# An antibody Fv against Cas2, from side chain to side chain

The target was the CRISPR-associated endoribonuclease Cas2, with this sequence: MTENMYYVAYDITDNDVRTAVIQILKNAGFTRIQKSVFCGKISGQQKKDIIEMVKTQITDNDSFYMFLACKQCFGKITIVGKPFDKEYVSNEKGAEVF

The starting Fv, numbered sequentially along each chain, was: VH: EVKLLESGPGLVQPSQTLSLTCTVSGFSLTSYIVSWVRQPPGKGLEWIAAIGVFGNKQYNSALKSRLSINRDTSKSQVFLKMNSLQTEDTAIYFCTRGVGLSGLDYWGPGTMVTVSS VL: DIQMTQSPPSLSASLGDKVTITCQASQDIFGEVAWYQQKPGKAPRQLIRYASKLALGTPSRFSGSGSGRDFSFSISNVASEDIASYYCLQYTTPYTFGAGTKLEIK

Here is the predicted structure of the unmutated complex.
Amino acid sequence: MTENMYYVAYDITDNDVRTAVIQILKNAGFTRIQKSVFCGKISGQQKKDIIEMVKTQITDNDSFYMFLACKQCFGKITIVGKPFDKEYVSNEKGAEVF
Amino acid sequence: EVKLLESGPGLVQPSQTLSLTCTVSGFSLTSYIVSWVRQPPGKGLEWIAAIGVFGNKQYNSALKSRLSINRDTSKSQVFLKMNSLQTEDTAIYFCTRGVGLSGLDYWGPGTMVTVSS
Amino acid sequence: DIQMTQSPPSLSASLGDKVTITCQASQDIFGEVAWYQQKPGKAPRQLIRYASKLALGTPSRFSGSGSGRDFSFSISNVASEDIASYYCLQYTTPYTFGAGTKLEIK
Repeated sequence: MTENMYYVAYDITDNDVRTAVIQILKNAGFTRIQKSVFCGKISGQQKKDIIEMVKTQITDNDSFYMFLACKQCFGKITIVGKPFDKEYVSNEKGAEVF
Repeated sequence: EVKLLESGPGLVQPSQTLSLTCTVSGFSLTSYIVSWVRQPPGKGLEWIAAIGVFGNKQYNSALKSRLSINRDTSKSQVFLKMNSLQTEDTAIYFCTRGVGLSGLDYWGPGTMVTVSS
Repeated sequence: DIQMTQSPPSLSASLGDKVTITCQASQDIFGEVAWYQQKPGKAPRQLIRYASKLALGTPSRFSGSGSGRDFSFSISNVASEDIASYYCLQYTTPYTFGAGTKLEIK
């Protein structure tokens, strides 16, 4: 199965709904990189499964966006401030020095 | 109800491969994350690996080159292999269940692994 | 990886005291911290999840607080059954335990 990197950004105001969406993302192996931003590597079928689960939680006033990132594009992200571990999120390497 | 039980060889020699099995009941491996955590005698807890709801794998970065985690969802089993054992790998190995914002909520009793020539 | 700096490494208390243990993360962990009690020869037991929520069966004299990078765990009215080691865990990006705190009764 082909896996791709995705960024997820959401705007969800109800605390219980937001908690449910966060749990879906974390269970799917996404890494939380900012308060409302996650990053993870998933297949096309897993993307569909996540979307269906999120649809059961959110309302018309909420938003949930998934942004595809190509492998080369993911390596070129500009980060200002505290970084996240790109290699951990992408599962591209073994042991790392931090 | 929710239970995890580790099994392993007990005593192994340096350079050999460790094979551990975690047998779970009371929940589905397709709904929860399972992790392995170890504790050397008299020392703290160290997370080593996890397998997620989709079968996605995560490893402790310092150990990743020696680790392999797999599962058989139909048998409710999670497997850990660790190559190139050294005496420093002597520890109690726990399997434990994870879920989203709850962290590691249920633990097995652990299995002692001694690496000695 | 996220480092978790737990303090103090050991703590001596009298029965009935209030004690506080801290963990500082190397970056914001969005409240994704849990606290564990471990007695000798036993598996850890989760007491607190998501910074401040009591795990099932946790007595109310245990509490957690904090946000951002700074988290605290407290035991009010310390009892002899509280003699144990205590660990924080961050579970934002891969799991990291604090080094632990041994609680003794003087």

Every structure here, and every rise, fall or standstill in binding, was computed rather than measured.

## VH CDR-H2 and the light chain loops

We began with lysine in place of VH Gln58 and isoleucine in place of VL Tyr50. Once these were adopted, the Fv was predicted to bind far more tightly. VH Gln58, in CDR-H2, had made no steady contact. The lysine hydrogen-bonded to the target's Asn91 and the backbone of its Tyr88 and Val89, and lay against Tyr88. An amino group on a long, flexible stem suits backbone carbonyls, which probably mattered here. In CDR-L2, VL Ile50 merely gave up a faint touch on target Arg32. This became the parent sequence.

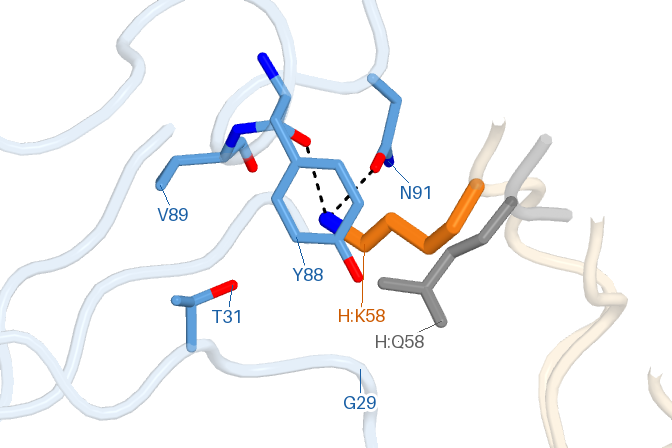
Lysine in place of VH Gln58 near target Tyr88, Val89 and Asn91, with the old side chain gray, the new one orange and target residues blue. Throughout, dashed lines are the polar contacts of just the one model drawn; the text goes by what most predictions agree on, which may be fewer bonds.

Next came tyrosine in place of VH Leu101, methionine in place of VL Phe30 and tryptophan in place of VL Tyr91. With these present, modelled binding was worse than the parent's. In CDR-H3, the leucine had rested on the target's Ile22, Gln23 and Lys26; the tyrosine held Ile22 and reached Thr19 but lost the others, so a rigid ring may have fitted this helix less well. Both VL replacements kept their predecessors' contacts.

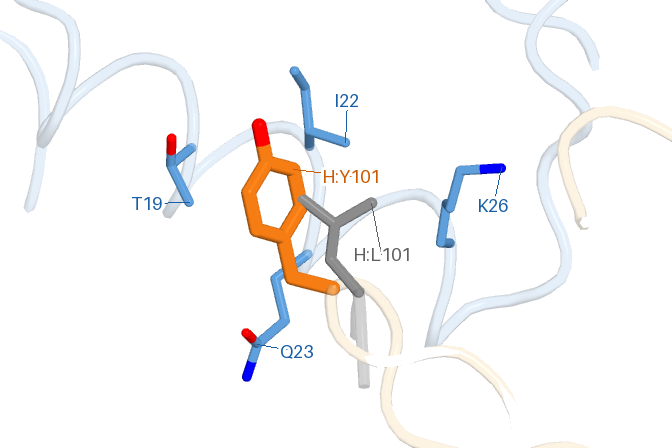
Tyrosine in place of VH Leu101, with target Thr19, Ile22, Gln23 and Lys26.

We then had two CDR-L3 substitutions, glutamate in place of VL Tyr91 and histidine in place of VL Thr93. Had they gone ahead, the parent sequence would have been the better predicted binder. The glutamate kept the main-chain hydrogen bond to target Lys26, but the histidine only grazed target Thr31, where the smaller threonine had sat snugly. VH contacts with the target's Glu87 and Lys93 also disappeared.

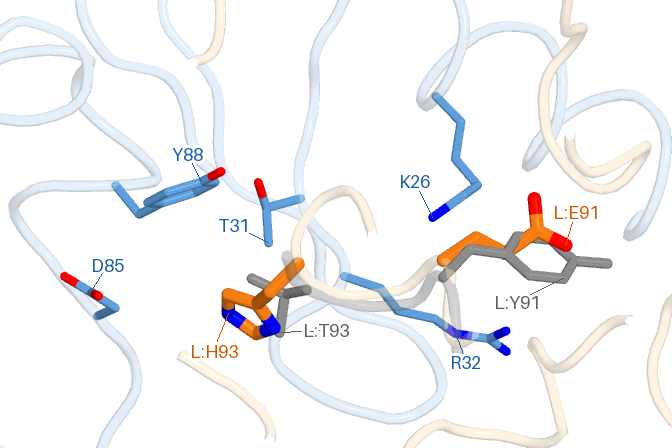
Histidine in place of VL Thr93 and glutamate in place of VL Tyr91, with target Lys26, Thr31, Arg32, Asp85 and Tyr88.

For alanine in place of VH Ile33 and asparagine in place of VL Pro94, computed binding was far lower. The alanine lost CDR-H1's light touch on the target's Lys26 and Asn27, while the asparagine added hydrogen bonds to target Tyr88. Those local changes hardly explained the drop, though a salt bridge from VH Lys64 to target Glu87 also went.

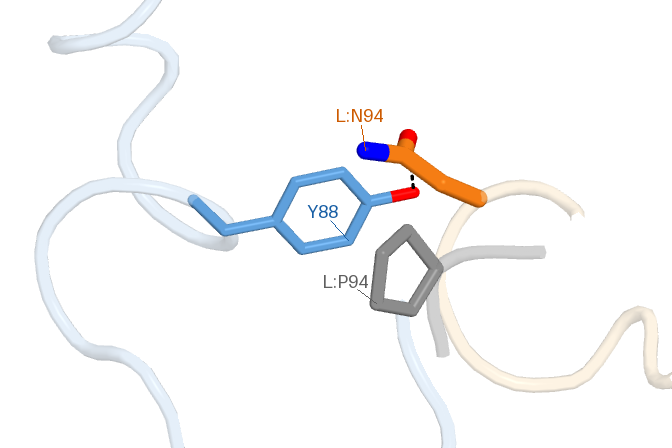
Asparagine in place of VL Pro94, beside target Tyr88.

## Along VH CDR-H2

Our next subject was histidine in place of VH Phe54, with phenylalanine in place of VH Lys58. This badly hurt predicted binding. VH Phe54 had covered the target's Ala28 and Gln46, and a phenylalanine cannot donate the lysine's hydrogen bonds. The complex could not be modelled reliably, however, so there were no new contacts to read.

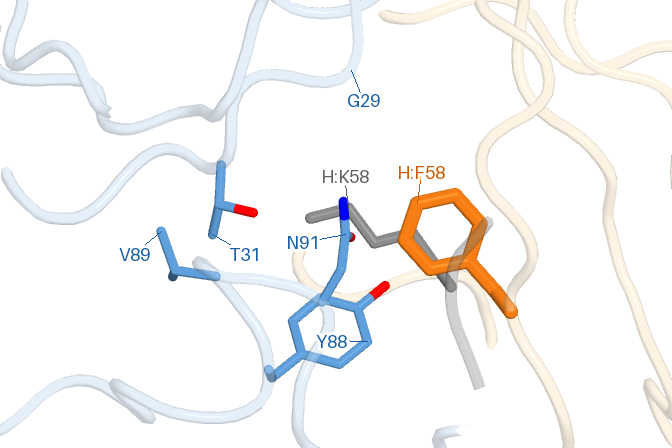
Phenylalanine in place of VH Lys58, with target Gly29, Thr31, Tyr88, Val89 and Asn91.

After glutamine in place of both VH Asn56 and VH Lys58, computed binding was much weaker. VH Gln56 settled against target Gly29, which the asparagine had only brushed. VH Gln58 still touched and hydrogen-bonded to target Tyr88, but lacked the lysine's bonds to Val89 and Asn91. A shorter, neutral amide seemed a poor stand-in.

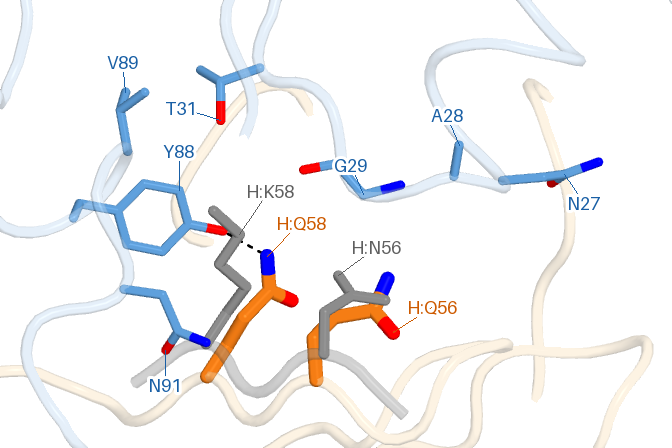
Glutamine in place of VH Lys58 and VH Asn56, with target Asn27 to Gly29, Tyr88, Val89 and Asn91.

Once arginine stood in place of VH Lys58 and proline in place of VL Thr92, the Fv was expected to bind far more loosely. No trustworthy pose emerged. Arginine kept the charge in a broader, flatter group, and proline constrained the CDR-L3 backbone near the target's Lys26 and Arg32; either could have been responsible.

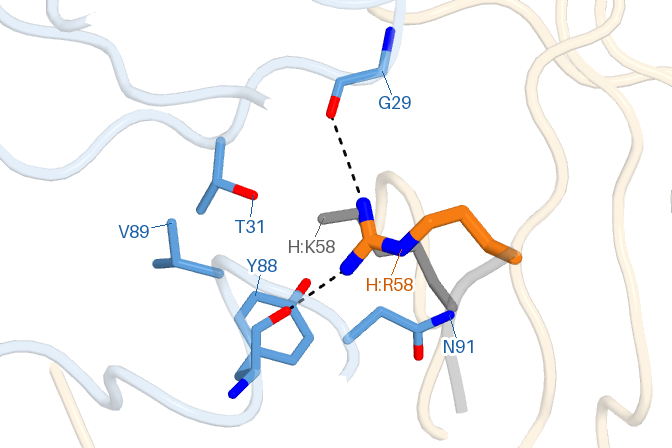
Arginine in place of VH Lys58, with target Gly29, Thr31, Tyr88, Val89 and Asn91.

The following step put isoleucine in place of VH Val53, glutamine in place of VH Asn56 and alanine in place of VL Pro94. With these three, the target was predicted to be engaged better than by the parent. The isoleucine stayed on target Asn27, and the glutamine, longer than asparagine, lay on Gly29 and bonded to the backbone of Ala28. The alanine, which has the backbone NH that proline lacks, gained a main-chain bond to target Tyr88.

No single substitution could claim the gain, but the glutamine's presence here suggested that its earlier pairing had suffered from losing VH Lys58. All three entered the parent sequence.

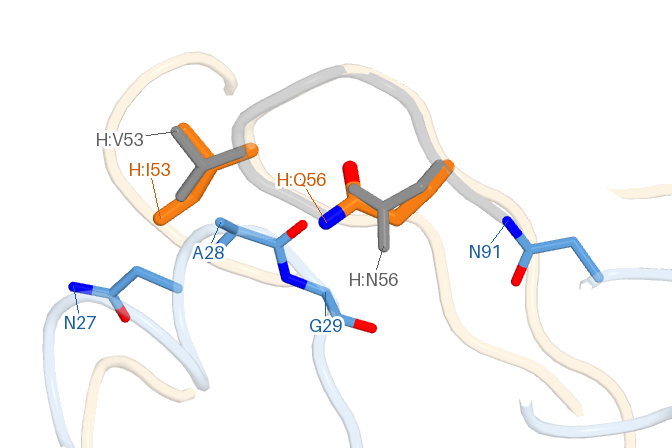
Glutamine in place of VH Asn56 and isoleucine in place of VH Val53, with target Asn27, Ala28, Gly29 and Asn91.

## Across the VH and VL loops

Then came phenylalanine in place of both VH Lys58 and VL Thr92. Had that gone ahead, the parent would have been much the stronger binder by prediction. VH Phe58 leaned on the target's Gly29 and Tyr88 but had none of the lysine's hydrogen bonds. VL Phe92 improved on the threonine's faint contacts, meeting target Arg32 and bonding through its backbone to Lys26. The added packing apparently could not replace the lost polar contacts.

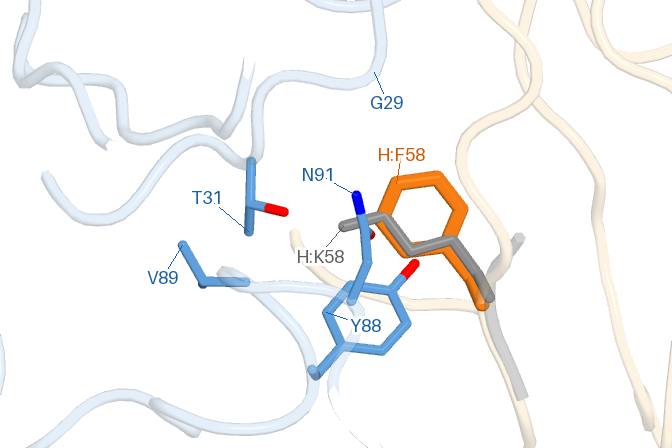
Phenylalanine in place of VH Lys58, among target Gly29, Thr31, Tyr88, Val89 and Asn91.

For arginine in place of VH Gly100 and valine in place of VL Thr92, predicted binding fell steeply. The glycine's backbone had bonded to target Asn27; the arginine lost that bond and lay on Gln23. This part of CDR-H3 may have needed glycine's small size or flexibility. The valine gained a main-chain bond to target Lys26.

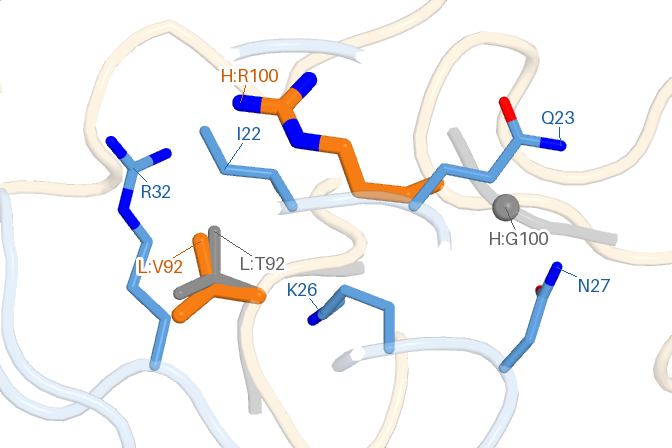
Arginine in place of VH Gly100 and valine in place of VL Thr92, with target Ile22, Gln23, Lys26, Asn27 and Arg32.

We turned to threonine in place of VH Ile53 and glycine in place of VL Phe30. The pair hurt modelled binding. The threonine added hydrogen bonds to the backbone of target Asn27, but the glycine left CDR-L1 without the ring that had covered the target's Arg32, Gln34 and Lys35. Such long polar side chains offer carbon stems to pack against, and losing that cover was the likelier cost.

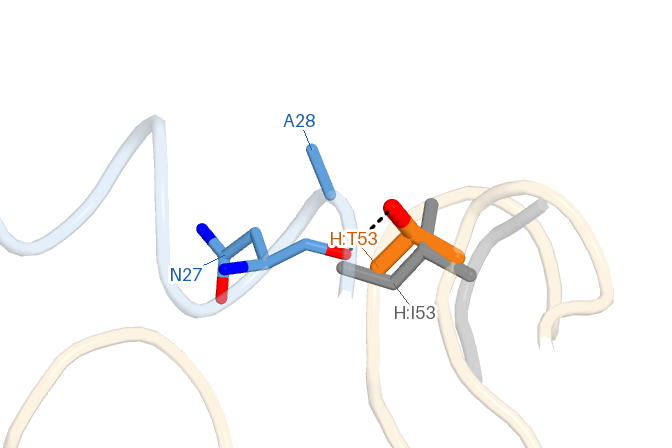
Threonine in place of VH Ile53, beside target Asn27 and Ala28.

After leucine in place of VH Ile53, glutamate in place of VH Tyr59 and valine in place of VL Ala94, predicted binding was far weaker. The leucine and valine kept their old partners. The tyrosine had rested on target Lys93, and the glutamate, despite its complementary charge, found no steady contact. VH Gln56 also slipped from the target's Ala28 and Gly29.

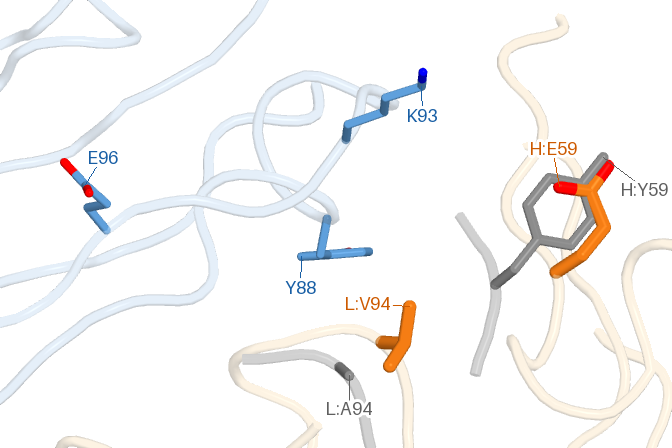
Valine in place of VL Ala94 and glutamate in place of VH Tyr59, with target Tyr88, Lys93 and Glu96.

Once we had serine in place of VH Ile53, tryptophan in place of VH Lys58 and glutamate in place of VL Phe30, computed binding was much looser. The old residues had served the target's Asn27, its Tyr88 region and its Arg32 patch, respectively. With all three changed, no dependable placement was found, and the cause stayed unresolved.

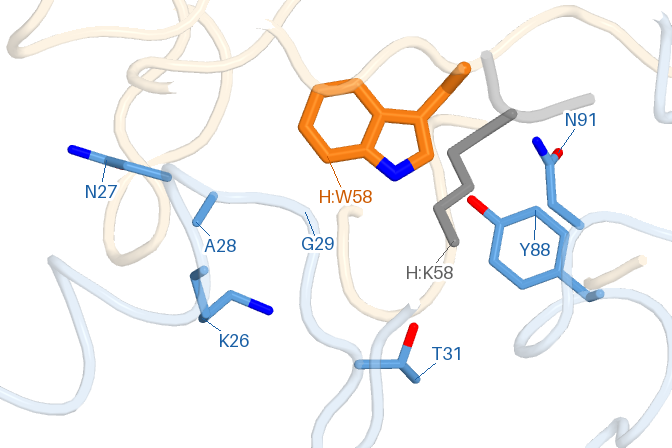
Tryptophan in place of VH Lys58, with target Lys26 to Gly29, Thr31, Tyr88 and Asn91.

## Around the target's Lys26 to Gly29

With tyrosine in place of VH Gly52 and phenylalanine in place of VL Tyr91, the Fv was predicted to hold the target better than the parent did. The glycine had made no steady contact, whereas the tyrosine covered the target's Ala28 and Gly29, taking over from VH Gln56. Such small residues plausibly left room for a ring. VH Ile53 gained a backbone bond with target Asn27, and VL Phe91 retained the main-chain bond to Lys26. Both substitutions joined the parent sequence.

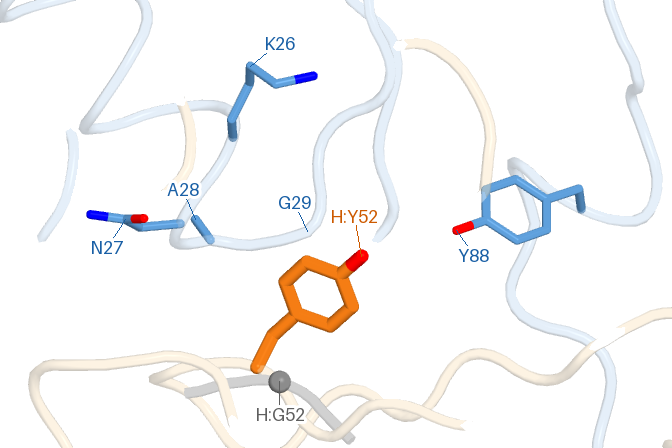
Tyrosine in place of VH Gly52, with target Lys26 to Gly29 and Tyr88.

Next were valine in place of VH Ile53, isoleucine in place of VH Phe54 and tyrosine in place of VL Phe91. Had they been kept, predicted binding would have fallen below the parent's. The two reversions preserved their contacts. VH Ile54 still met the target's Ala28, Gln46 and Ile50, and added a main-chain bond to Gln46, but missed Asp49, which the ring had reached. VH Lys58 also lost its bonds to the target backbone, perhaps the greater cost.

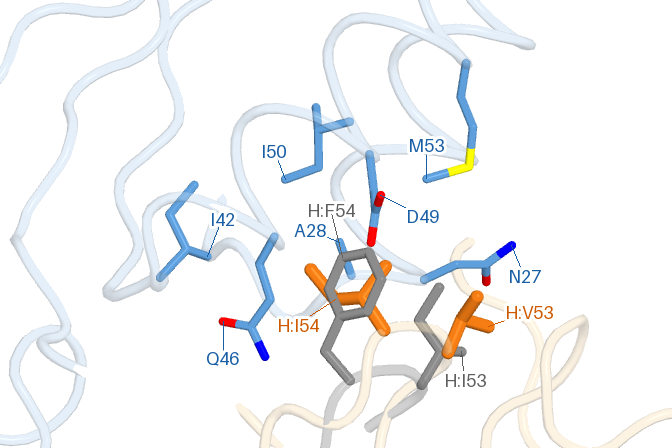
Isoleucine in place of VH Phe54 and valine in place of VH Ile53, with target Asn27, Ala28, Gln46, Asp49 and Ile50.

For serine in place of VH Ile33 and tyrosine in place of VL Phe30, computed binding was about steady. The serine lost the isoleucine's contact with target Asn27, but VH Tyr52 picked that residue up. The new VL ring covered the target's Arg32, Gln34 and Lys35 just as before. The parent sequence stayed.

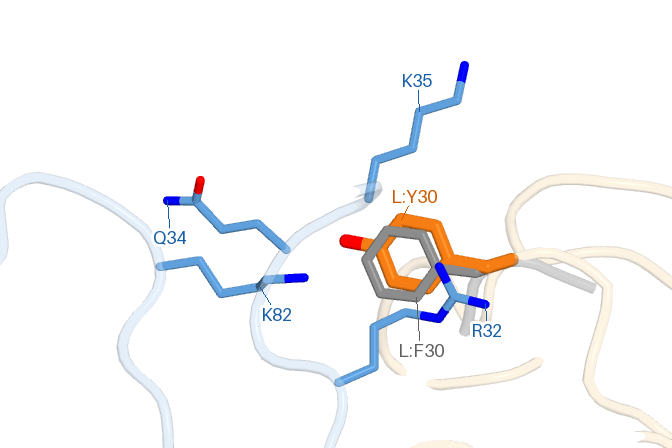
Tyrosine in place of VL Phe30, with target Arg32, Gln34, Lys35 and Lys82.

We then considered arginine in place of VH Lys58, serine in place of VH Val99 and threonine in place of VL Phe91. Together they lowered predicted binding. The arginine stayed on target Tyr88 but bonded to the backbone of Gly29, abandoning the lysine's hydrogen bonds; charge alone seemed insufficient. The serine only skimmed target Gln23, where the valine had packed, and the threonine kept the main-chain bond to Lys26.

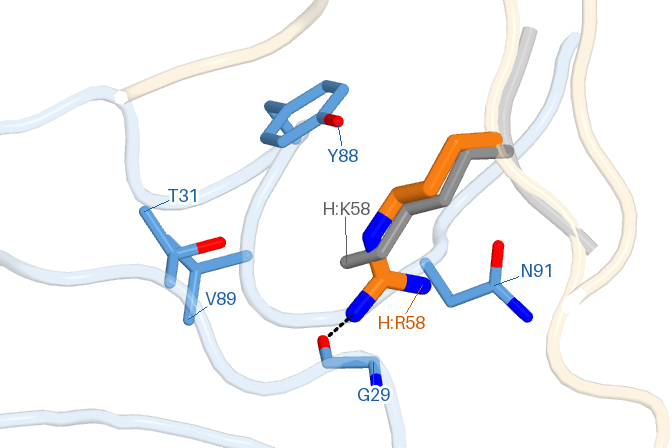
Arginine in place of VH Lys58, among target Gly29, Thr31, Tyr88, Val89 and Asn91.

After glutamine in place of VH Ile33, valine in place of VH Leu101 and phenylalanine in place of VL Thr92, modelled binding was weaker. The glutamine traded packing on target Asn27 for a hydrogen bond, and the shorter valine fell short of Lys26. VL Phe92 again met the target's Lys26 and Arg32, but VL Phe30 lost Arg32, so the two rings may have competed.

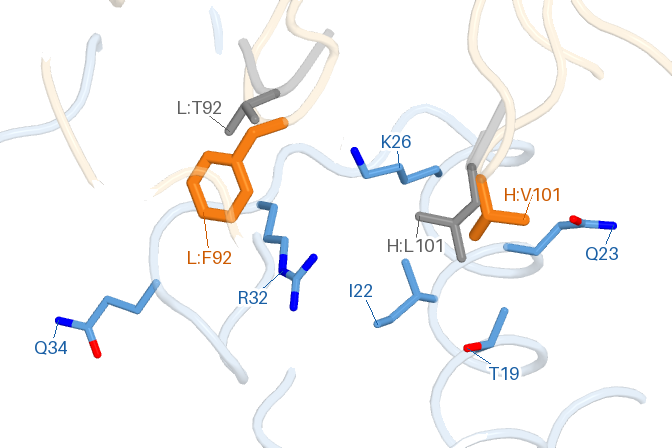
Valine in place of VH Leu101 and phenylalanine in place of VL Thr92, with target Thr19, Ile22, Gln23, Lys26, Arg32 and Gln34.

## The whole interface

The best design, confidently modelled and predicted to bind far better than the start, carried VH Tyr52, Ile53, Gln56 and Lys58 with VL Ile50, Phe91 and Ala94: VH: EVKLLESGPGLVQPSQTLSLTCTVSGFSLTSYIVSWVRQPPGKGLEWIAAIYIFGQKKYNSALKSRLSINRDTSKSQVFLKMNSLQTEDTAIYFCTRGVGLSGLDYWGPGTMVTVSS VL: DIQMTQSPPSLSASLGDKVTITCQASQDIFGEVAWYQQKPGKAPRQLIRIASKLALGTPSRFSGSGSGRDFSFSISNVASEDIASYYCLQFTTAYTFGAGTKLEIK

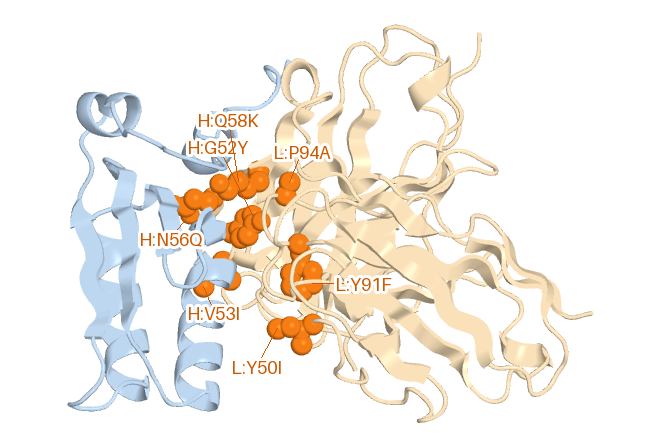
The whole final complex, with the target pale blue, the binder pale orange and side chains that differ from the start as orange spheres.

So what did the predictions favor? Most consistently, it was lysine at VH 58, bonding to the target's Asn91 and the backbone of Tyr88 and Val89. Every design that replaced it lost ground, though always with other substitutions present. Nearby, they favored rings at VH 52, 54 and 59, covering the target's Ala28 and Gly29, its Gln46 to Ile50 helix, and Lys93, respectively. VH Gln56 ended up bonding to the target's Glu3, Gln46 and Lys41 backbone, while the VH framework met its C-terminal tail.

Against the target's helix from Thr19 to Asn27, the models preferred aliphatic side chains at VH 53, 99 and 101, with glycine at VH 100. In VL, they favored phenylalanine or tyrosine at 30, a compact Thr93 and a small Ala94 beside target Tyr88. Glu32, never varied, formed salt bridges with the target's Lys26 and Arg32. VL 91 bonded through its backbone with every side chain tried.

The predictions argued against replacing VH Lys58, even with arginine, enlarging VH Gly100, or stripping the rings from VH 59 and VL 30. Extra hydrogen bonds elsewhere did not make up for such losses in computed binding.